Designing a Binder for the Helix-and-Loop Face of a URO-D Domain Protein

How does a small protein hold a surface that is greasy in one place and charged in the next? That is the problem posed by this target, a bacterial protein containing a uroporphyrinogen decarboxylase (URO-D) domain. The face in question combines helices, which show hydrophobic side chains, a tryptophan, acidic residues and an arginine, with a loop rich in threonine. A binder has to cover the greasy parts without burying unpaired charge, and offer polar partners where the surface asks for them. Structures and outcomes here are all computed, not measured, and real binding may differ.

The target sequence: MLNHLPLVKPRPDLEKFISILAGEDRSSPAPLVEYLVDETVLRPIVTDLLGRAWVSEGFDRQSQQAYLDNFIAFWHRMGYDFVRFERALPFPVKRVMAPDTAAVTDRQRAWSEEHAGSIQTWEDFERYPWPKLEEMDFFPFEYISAHLPEGMGLLTSHAGGIFEHLSWIMSLEGLCLAVIENPGLVRAVSDEVGGLLTGFYRHVLGLDRVAALFGGDDMGFRTGTLVSPADLREYCLPWHQRLAAMAHQKGLPYFLHSCGQIEAIMADLISAVRIDGKHSFEDAIVPAEKFQAQYGERLAVLGGVDVHILAQSTPEGVRLRTRALIETCGRRGRFAVGSGNSIPSYVPAENYLAMVDEALDQR

The starting binder, a minibinder of 85 residues: MKFKDLDINSPKFQEELKERIEELKEELKKKGKEESKEIMKRADEFLERFEKLEKKAKEKGKDPRIIYNYGKYELYILYSFLDML

The predicted pose of the binder on its target:
């Protein structure tokens, strides 16, 4: 049973969203946030809840516009103060499968291909067809920026961060080997990725109503960082520092989504990179309440409803967890409520809706 | 099924990793599925590659702990395959 969704007269207030996360507004209720909503969840909401005809994004401007109109309507009618949107430069990588995205057999095959990597030698580097910024289709970003409903902003990023692209291009094993045997190659790859992402971000930061950078760079897993903290400091975090500085120069916050246990680099993220908020929490790793108790005076906390609860519980169970986060983290301030990661394809739409509707109840 | 976590600061990290791989292989044998054989083969191949990486780090005068985070991650991935059986 939905008490609020879909909103008939949404009243987004991006300025309030930002002021809450900055700790300047301590009296308003926690706003909604979300990182990604998989199309398998988003599409039925658009068609069945919002009553809109679905149009898949094609290569022509007309289908792009129709898709983006539905995308904007989703963020608007669900009660967000923003549209969150990302796309990637076309880095050619070998097919890569994470274990949580495919059947065991498919994951094993993709794993072997990931270990090979696209760049393992200087010859590979010289032949790698690096994407070109002038070939990037920025139309979707420009269209969203121009068509935001009144009161909304754009939270945006490149799809995939510095470390993610480095590790996808070289594979994780190849990266670990290269750090040992050929650190110059690692530097060259990370500098190419960083330079391209810098150019990408320079373009999107020039768009109207961009309100924050909110990108992802999954640097951790259940029990630690994917590579050593020293390697992250050497090859990846300096690029995050440059991107955060670019946002700050325009008076915008830099929010970071990074999965897993990244405690080993939190001091670097706060003091050197200067992130303004952290997204992505798993109850089994670090619940959002515990993270906020430790870091909430220095960082905004975004999200927190564990994806396992979203995937496996009932709508009532999801509402209870959402309410608990709002009562604890929302009371402390500098908090936006949403999923602890994203809304992947295996989260029932009714559970996602229950989370959002519960947050609206608490306002 | 959870496994006992590895400590990157343990002077016995390599021994502990080998122990976890053996435990994984025993659990895979209990499952008795066709996929178990492939997962066990990948676990053996991973351990062999990890040992080579560790040896290379030492030969280059680097602290072998630089690859322990990778070792922990790969073990986690292998156990996630087991959990799906």
């Amino acid at each position: 049973m939905l008490n609020h969704l879909p909103l008939v007269k949404p009243r987004p207030d991006l300025e309030k969203f930002i002021s809450i996360l900055a700790g300047e507004d301590r009296s308003s209720p926690a706003p909604l946030v979300e990182y990604l909503v998989d199309e398998t969840v988003l599409r039925p909401i658009v068609t069945d809840l919002l009553g809109r005809a679905w149009v898949s994004e094609g290569f022509d401007r007309q289908s792009q516009q129709a898709y983006l109109d539905n995308f904007i309507a989703f963020w608007h009618r669900m009660g967000y103060d923003f549209v969150r949107f990302e796309r990637a430069l076309p880095f050619p990588v070998k097919r890569v499968m994470a274990p949580d995205t495919a059947a065991v057999t498919d994951r094993q095959r993709a794993w072997s291909e990931e270990h090979a990597g696209s760049i393992q030698t200087w010859e590979d580097f010289e032949r790698y067809p690096w994407p070109k910024l002038e070939e990037m289709d920025f139309f979707p970003f420009e269209y969203i920026s121009a068509h935001l409903p009144e009161g909304m902003g754009l939270l945006t990023s490149h799809a995939g961060g510095i470390f993610e692209h480095l590790s996808w291009i070289m594979s994780l094993e190849g990266l670990c080997l290269a750090v040992i045997e050929n650190p110059g190659l690692v530097r060259a790859v990370s500098d190419e990725v960083g330079g391209l992402l810098t150019g990408f971000y320079r373009h999107v930061l020039g768009l109207d109503r961009v309100a924050a950078l909110f990108g992802g760079d999954d640097m951790g897993f259940r029990t630690g960082t994917l590579v050593s903290p020293a390697d992250l400091r050497e090859y990846c975090l300096p690029w995050h520092q440059r991107l955060a500085a670019m946002a700050h120069q325009k008076g915008l916050p830099y929010f970071l989504h990074s999965c897993g246990q990244i405690e080993a680099i939190m001091a670097d993220l706060i003091s050197a990179v200067r992130i303004d908020g952290k997204h992505s929490f798993e109850d089994a790793i670090v619940p959002a309440e515990k993270f906020q108790a430790q870091y909430g005076e220095r960082l905004a906390v975004l999200g927190g409803v564990d994806v396992h609860i979203l995937a496996q519980s009932t709508p009532e169970g999801v509402r209870l967890r959402t309410r608990a986060l709002i009562e604890t983290c929302g009371r402390r301030g500098r908090f936006a409520v949403g999923s602890g990661n994203s809304i992947p394809s295996y989260v029932p739409a009714e559970n996602y809706l229950a989370m959002v509707d519960e947050a609206l109840d608490q306002r | 099924m959870k496994f006992k976590d590895l400590d990157i600061n343990s002077p016995k990290f390599q021994e502990e990793l080998k122990e976890r791989i053996e435990e994984l292989k025993e659990e895979l044998k209990k499952k008795g599925k066709e996929e178990s054989k492939e997962i066990m083969k990948r676990a053996d191949e991973f351990l062999e590659r990890f040992e080579k990486l560790e040896k290379k780090a030492k030969e280059k005068g680097k602290d072998p702990r630089i690859i322990y985070n990778y070792g922990k991650y790969e073990l986690y991935i292998l156990y996630s395959f087991l959990d799906m059986l």

In the starting model, the binder's helix 2 and helix 3 do most of the work. Binder L53 covers target L177, binder R49 pairs with target E173, and binder Y70 lies against target L172, E173 and C176. Near the binder's N-terminus, D5 hydrogen-bonds to target T223.

What happens with K62M/I66L/L78Q/F81Y? In the starting design, binder K62 and I66 both contact target I180, L78 sits against target W111, and F81 reaches target V104, R107, Q108 and W111.

Result: the design is predicted to impair binding severely, and the starting binder stays the incumbent. The model gives no reliable placement, so there are no new contacts to read. One possible reason is that L78Q sets a polar side chain against the aromatic W111, but four mutations arrive together and none can be singled out.

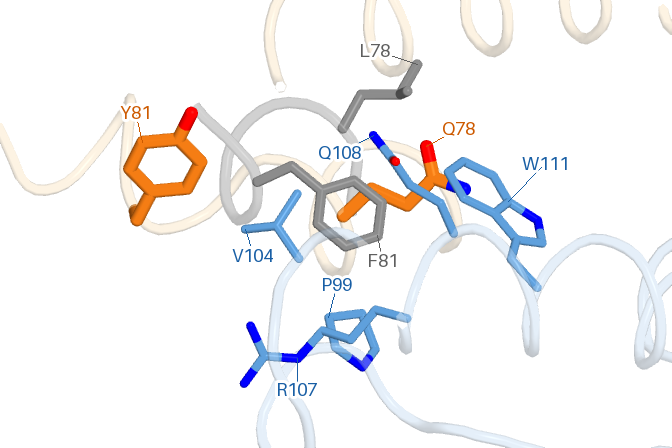
Binder mutations F81Y and L78Q laid onto the earlier pose, with old side chains gray, new ones orange, and target residues P99, V104, R107, Q108 and W111 blue. Here and below, any dashes link polar atoms that lie close in one sampled model; the discussion ignores those that don't recur across predictions.

Now take I39T/E74N/I77Q/F81A. Binder I39 only grazes target Q108, E74 hydrogen-bonds to target W111, I77 has no lasting contact, and F81 spans V104, R107, Q108 and W111. Does the exchange pay?

Result: predicted binding is essentially unchanged, so the incumbent stays. T39 now hydrogen-bonds to target Q108 and also touches W111, while A81 keeps only R107 and Q108. N74 and Q77 make just marginal contact with W111, and unmutated I67 picks up I180. Perhaps the gain at 39 offsets the smaller side chain at 81, though the set cannot be untangled.

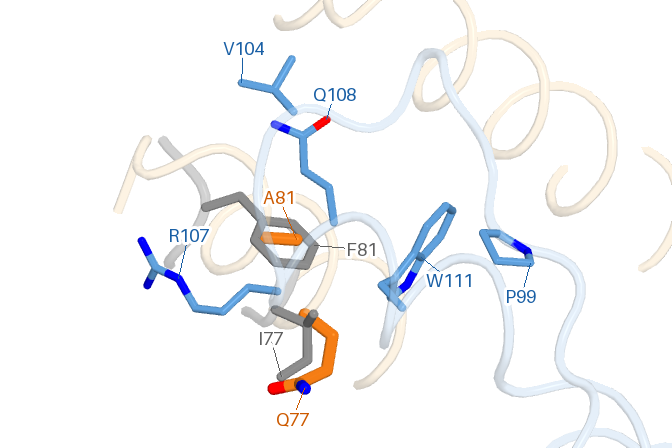
Binder mutations F81A and I77Q beside target residues P99, V104, R107, Q108 and W111.

How much does one leucine matter? L53A trims a helix 2 side chain that rests on target L177.

Result: the mutation is predicted to destabilize the complex badly, and the incumbent is kept. No dependable pose remains. Alanine is much smaller, so it probably leaves L177 poorly covered.

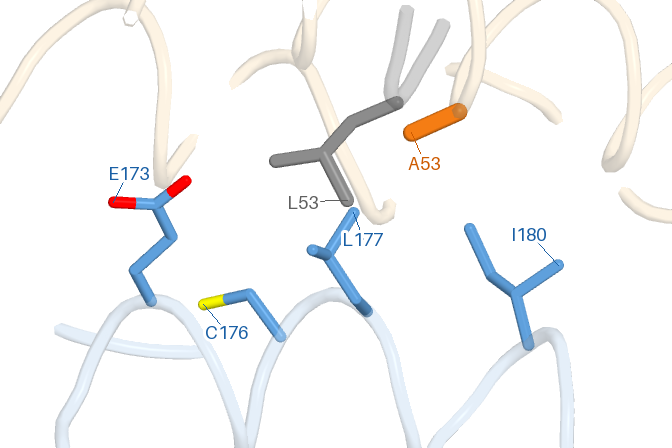
Binder mutation L53A beside target residues E173, C176, L177 and I180.

What if the charge at position 42 goes? R42L replaces a helix 2 arginine that lies along target W111.

Result: the design is predicted to bind more tightly and becomes the incumbent. L42 contacts target Q108 as well as W111, while binder I39 now meets Q108 and binder R49 meets H115. An uncharged, hydrophobic side chain likely suits the tryptophan better than arginine does.

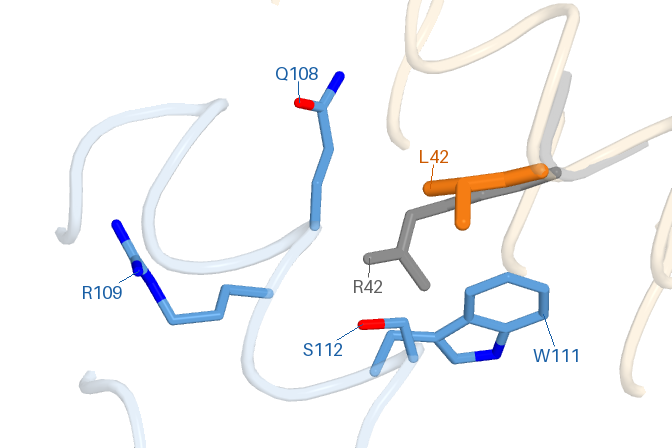
Binder mutation R42L beside target residues Q108, R109, W111 and S112.

On top of R42L, consider F3Y/N69P/I77K. Binder F3 has no lasting contact. N69, on helix 3, hydrogen-bonds to both the side chain and the backbone of target T225 and touches V227. I77 lies against W111. Is this a good trade?

Result: the three together are predicted to stabilize the complex, and all are carried forward. P69 gives up the hydrogen bonds but keeps V227. K77 stays on W111 and adds a salt bridge to target E114. Y3 still touches nothing steadily. Elsewhere, L53 gains C176 and R49 loses a hydrogen bond to H115. The new pairing of opposite charges at E114 is a plausible help, but the design does not isolate it.

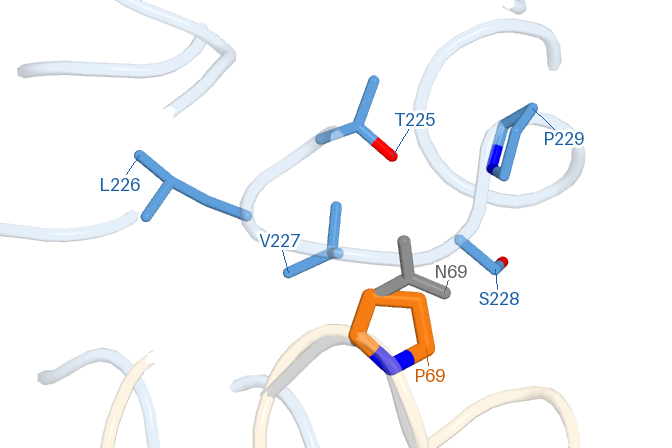
Binder mutation N69P beside target residues T225, L226, V227, S228 and P229.

Would an aromatic do better at position 77? K77W swaps the lysine that contacts W111 and pairs with E114.

Result: this single mutation is predicted to bind far more weakly, and the incumbent holds. W77 still contacts target W111, but the salt bridge is gone. Binder M1 also leaves R222 and T223, L53 leaves C176, and M84 gains A103. Losing the positive charge opposite E114 is the likeliest reason.

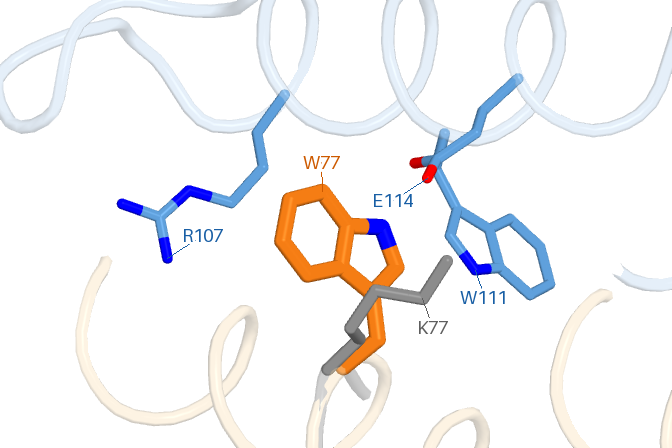
Binder mutation K77W beside target residues R107, W111 and E114.

Can other side chains do the work of three lysines? In K60R/K62P/K72R, binder K60 and K62 both start out against target I180, while K72 contacts F221 and hydrogen-bonds to the side chain and backbone of T223.

Result: the set is predicted to impair binding, and the incumbent stays. The pose shifts. R60 hydrogen-bonds to the backbone of V179 and touches P183, P62 has no steady contact, and R72 keeps F221 while bonding to the backbone of T223, T225 and L226. Binder D5 trades its hydrogen bond to T223 for a salt bridge with R222. More polar contacts do not rescue the design, perhaps because both 60 and 62 abandon hydrophobic I180.

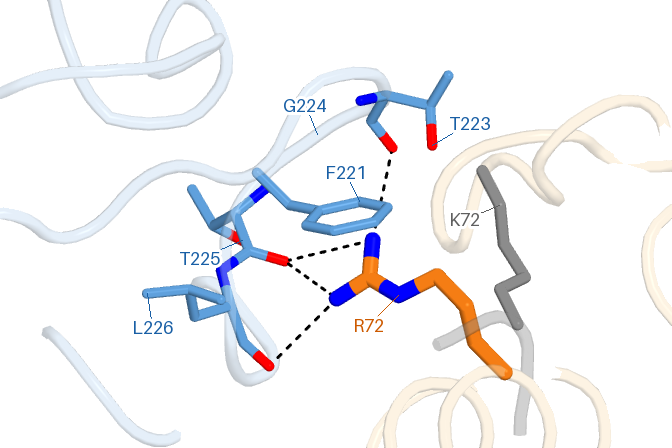
Binder mutation K72R beside target residues F221, T223, G224, T225 and L226.

What follows from P69K/Y70F/E74D/L85Y? Binder P69 touches target V227, and Y70 contacts L172, E173 and C176 with a hydrogen bond to E173. E74 rests on W111, and L85 only brushes V104.

Result: a large loss of binding is predicted, and the incumbent remains. The model settles on no trustworthy pose. Phenylalanine lacks the hydroxyl that tyrosine can offer E173, which may contribute, but the mutations cannot be separated.

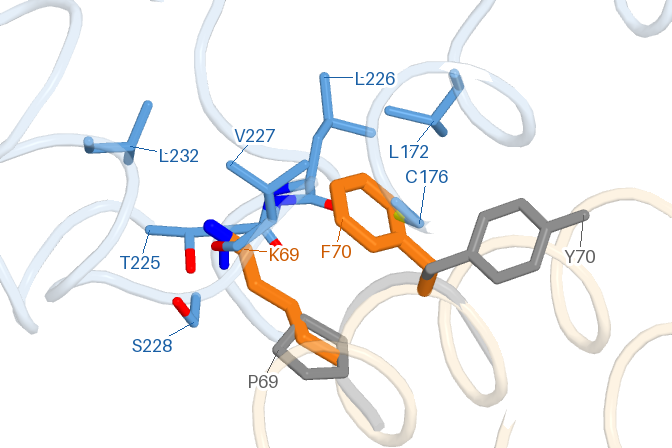
Binder mutations Y70F and P69K laid onto the earlier pose, beside target residues L172, C176, T225, L226, V227, S228 and L232.

Could an acid replace the aromatic ring at 81? N9D/E54Y/F81E tests this alongside two positions without steady contacts. Binder F81 touches target R107, Q108 and W111.

Result: the design is predicted to bind more weakly, so the incumbent is unchanged. E81 forms a salt bridge with R107 but loses Q108 and W111. D9 and Y54 remain without steady contacts. Binder E38 gains Q108 and E74 gains H115, while Y70 loses its hydrogen bond to E173 and M84 drops V104 and R107. The contacts do not show which mutation is responsible.

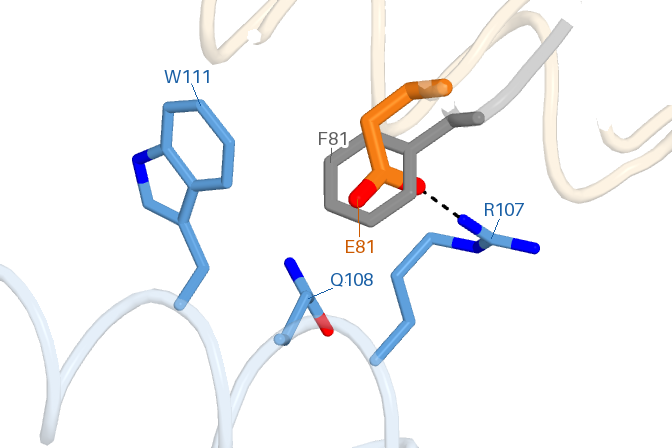
Binder mutation F81E beside target residues R107, Q108 and W111.

Does F81E fare differently in other company? K60Y/E74M/S80N/F81E changes binder K60, which sits on I180, E74, which sits on W111, S80, which has no steady contact, and F81, which touches R107, Q108 and W111.

Result: binding is predicted to improve, and all four mutations join the incumbent. Y60 contacts I180 and E181, and M74 stays on W111. E81 pairs with R107 and also contacts and hydrogen-bonds to W111. Binder E38 adds a salt bridge to R107 and a hydrogen bond to T105, N80 touches nothing steadily, and M84 loses V104 and R107. Negative charge beside R107 is a reasonable explanation, but the credit belongs to the group.

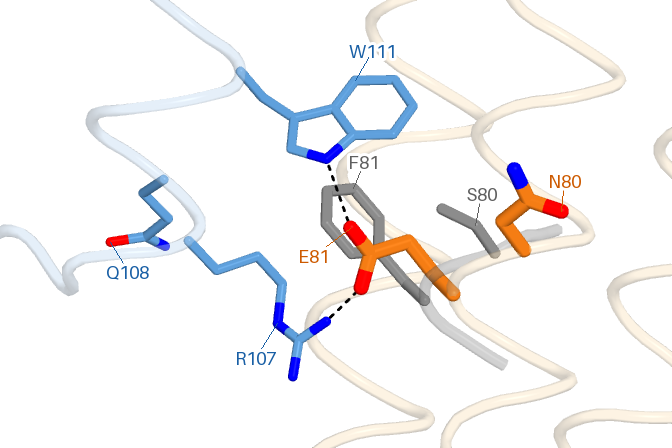
Binder mutations F81E and S80N beside target residues R107, Q108 and W111.

Is Y70 valuable for its bulk or for its polar group? Y70I keeps a hydrophobic side chain where tyrosine contacts target L172, E173 and C176 and hydrogen-bonds to E173.

Result: the mutation is predicted to destabilize the complex greatly, and the incumbent stands. I70 still touches all three target residues, but the hydrogen bond disappears. Binder L53 also loses C176, and E81 no longer lies against W111. The missing hydroxyl is the likely cause.

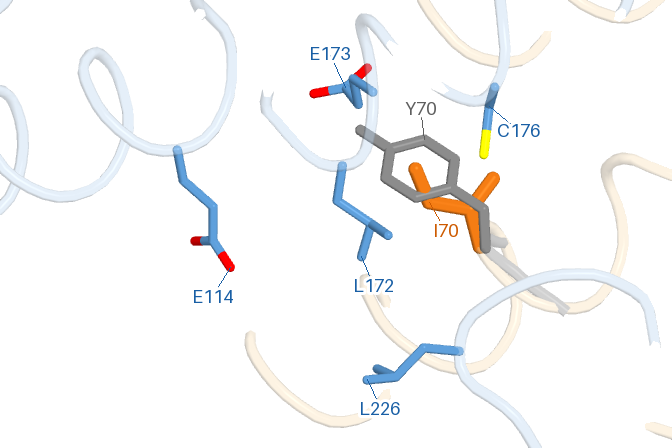
Binder mutation Y70I beside target residues E114, L172, E173, C176 and L226.

What do D5F/L42K/R49K/Y60R do as a set? Binder D5 contacts and hydrogen-bonds to target T223, L42 covers R107 and W111, R49 touches H115 and E173 with a salt bridge to E173, and Y60 lies on I180 and E181.

Result: much weaker binding is predicted, and the incumbent is retained. The pose shifts. F5 scarcely meets T223, K42 has no steady contact, K49 moves to L177 without the salt bridge, and R60 hydrogen-bonds to the backbone of I180. Binder M1 loses R222 and T223, and E38 loses its hydrogen bond to T105. A positive charge at 42, near R107, may be unwelcome, though it is only one of four mutations.

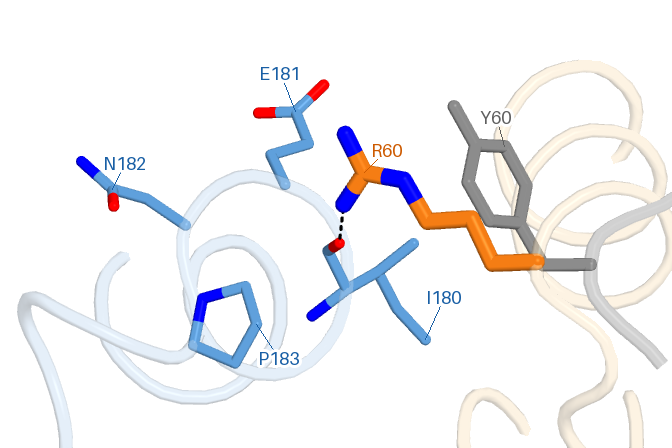
Binder mutation Y60R, with the old binder laid onto the new pose, beside target residues I180, E181, N182 and P183.

How much rests on D5 alone? D5P removes the acid that contacts and hydrogen-bonds to target T223.

Result: the design is predicted to impair binding heavily, leaving the incumbent in place. P5 still touches T223, and binder K72 now does too, but D5's hydrogen bond is lost, as is the one from E38 to T105. Proline's side chain has no polar group to replace the acid, which probably matters here.

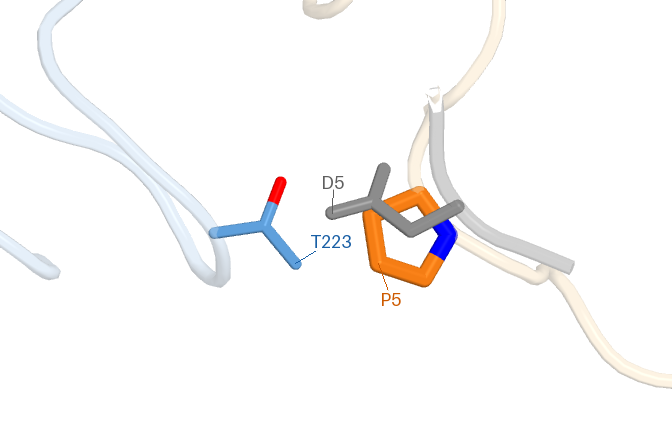
Binder mutation D5P beside target residue T223.

Where does I39W/R49V/I66L/P69A lead? Binder I39 contacts target R107, R49 contacts H115 and pairs with E173, I66 skims V179, I180, S228 and D231, and P69 lies against V227 and S228.

Result: the complex is predicted to be strongly destabilized, and the incumbent survives. Again no reliable pose emerges. Valine cannot pair with E173, a possible factor among four.

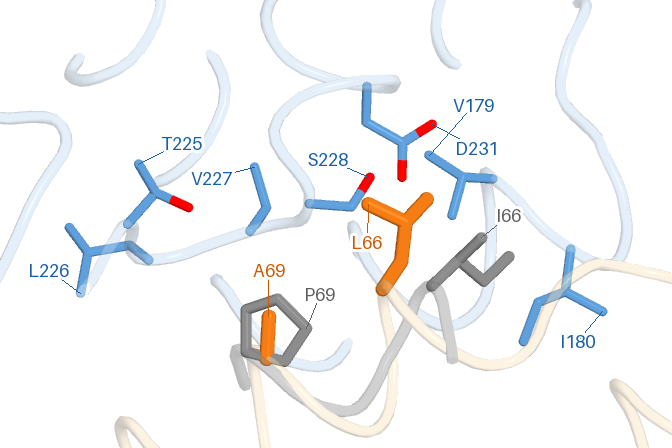
Binder mutations I66L and P69A laid onto the earlier pose, beside target residues V179, I180, T225, L226, V227, S228 and D231.

Can companions away from the interface change the picture for proline at 5? D5P/E48K/Y79F again alters the residue bonded to target T223, while binder E48 and Y79 have no steady contacts.

Result: the set is predicted to bind far more weakly, and the incumbent is final. P5 and K72 both touch T223, but the hydrogen bond from position 5 is missing, and M1 loses R222 and T223. K48 and F79 still make no steady contact. The lost hydrogen bond is again the simplest reading.

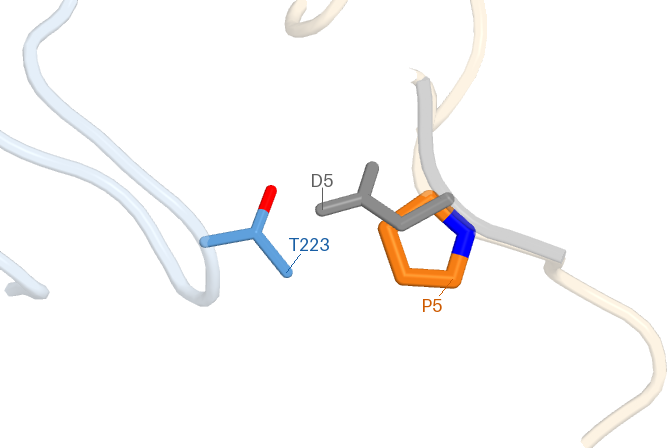
Binder mutation D5P, from the set with E48K and Y79F, beside target residue T223.

The best design therefore carries R42L, F3Y/N69P/I77K and K60Y/E74M/S80N/F81E, and is predicted to bind far more tightly than the start: MKYKDLDINSPKFQEELKERIEELKEELKKKGKEESKEIMKLADEFLERFEKLEKKAKEYGKDPRIIYPYGKYMLYKLYNELDML

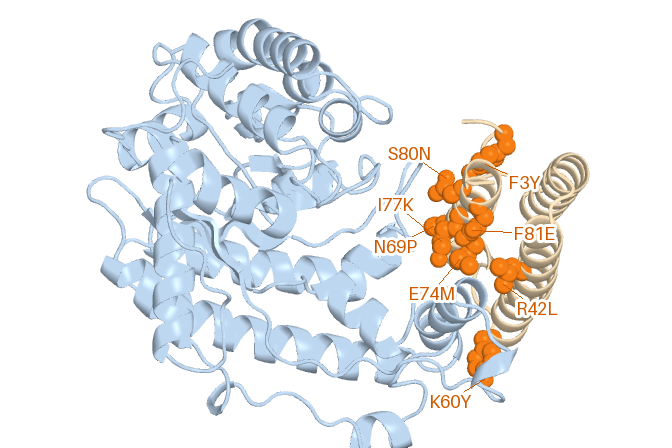
The whole final complex, with the target pale blue, the binder pale orange, and side chains that differ from the start shown as orange spheres.

What does this target want from a binder? The clearest predictions come from single mutations. They favor leucine at 42 against W111, leucine rather than alanine at 53 over L177, and tyrosine at 70, which combines contact with a hydrogen bond to E173. They also favor aspartate at 5 for T223, and lysine rather than tryptophan at 77, where E114 lies in reach.

Other preferences are less certain because mutations came together. Arginine at 49 pairs with E173, and both lysine and valine there appear only in losing sets. Tyrosine at 60, methionine at 74 and proline at 69 arrive in winning sets, while arginine at 60 appears only in losing ones. Glutamate at 81 can pair with R107, yet it appears in one losing set and one winning set, so its value may depend on its neighbors.

Overall, the predictions favor hydrophobic cover over W111 and L177, acids near R107, and positive charge facing E114 and E173. They advise against shrinking L53, stripping the polar groups from D5 or Y70, or assuming that extra hydrogen bonds make up for lost hydrophobic contact.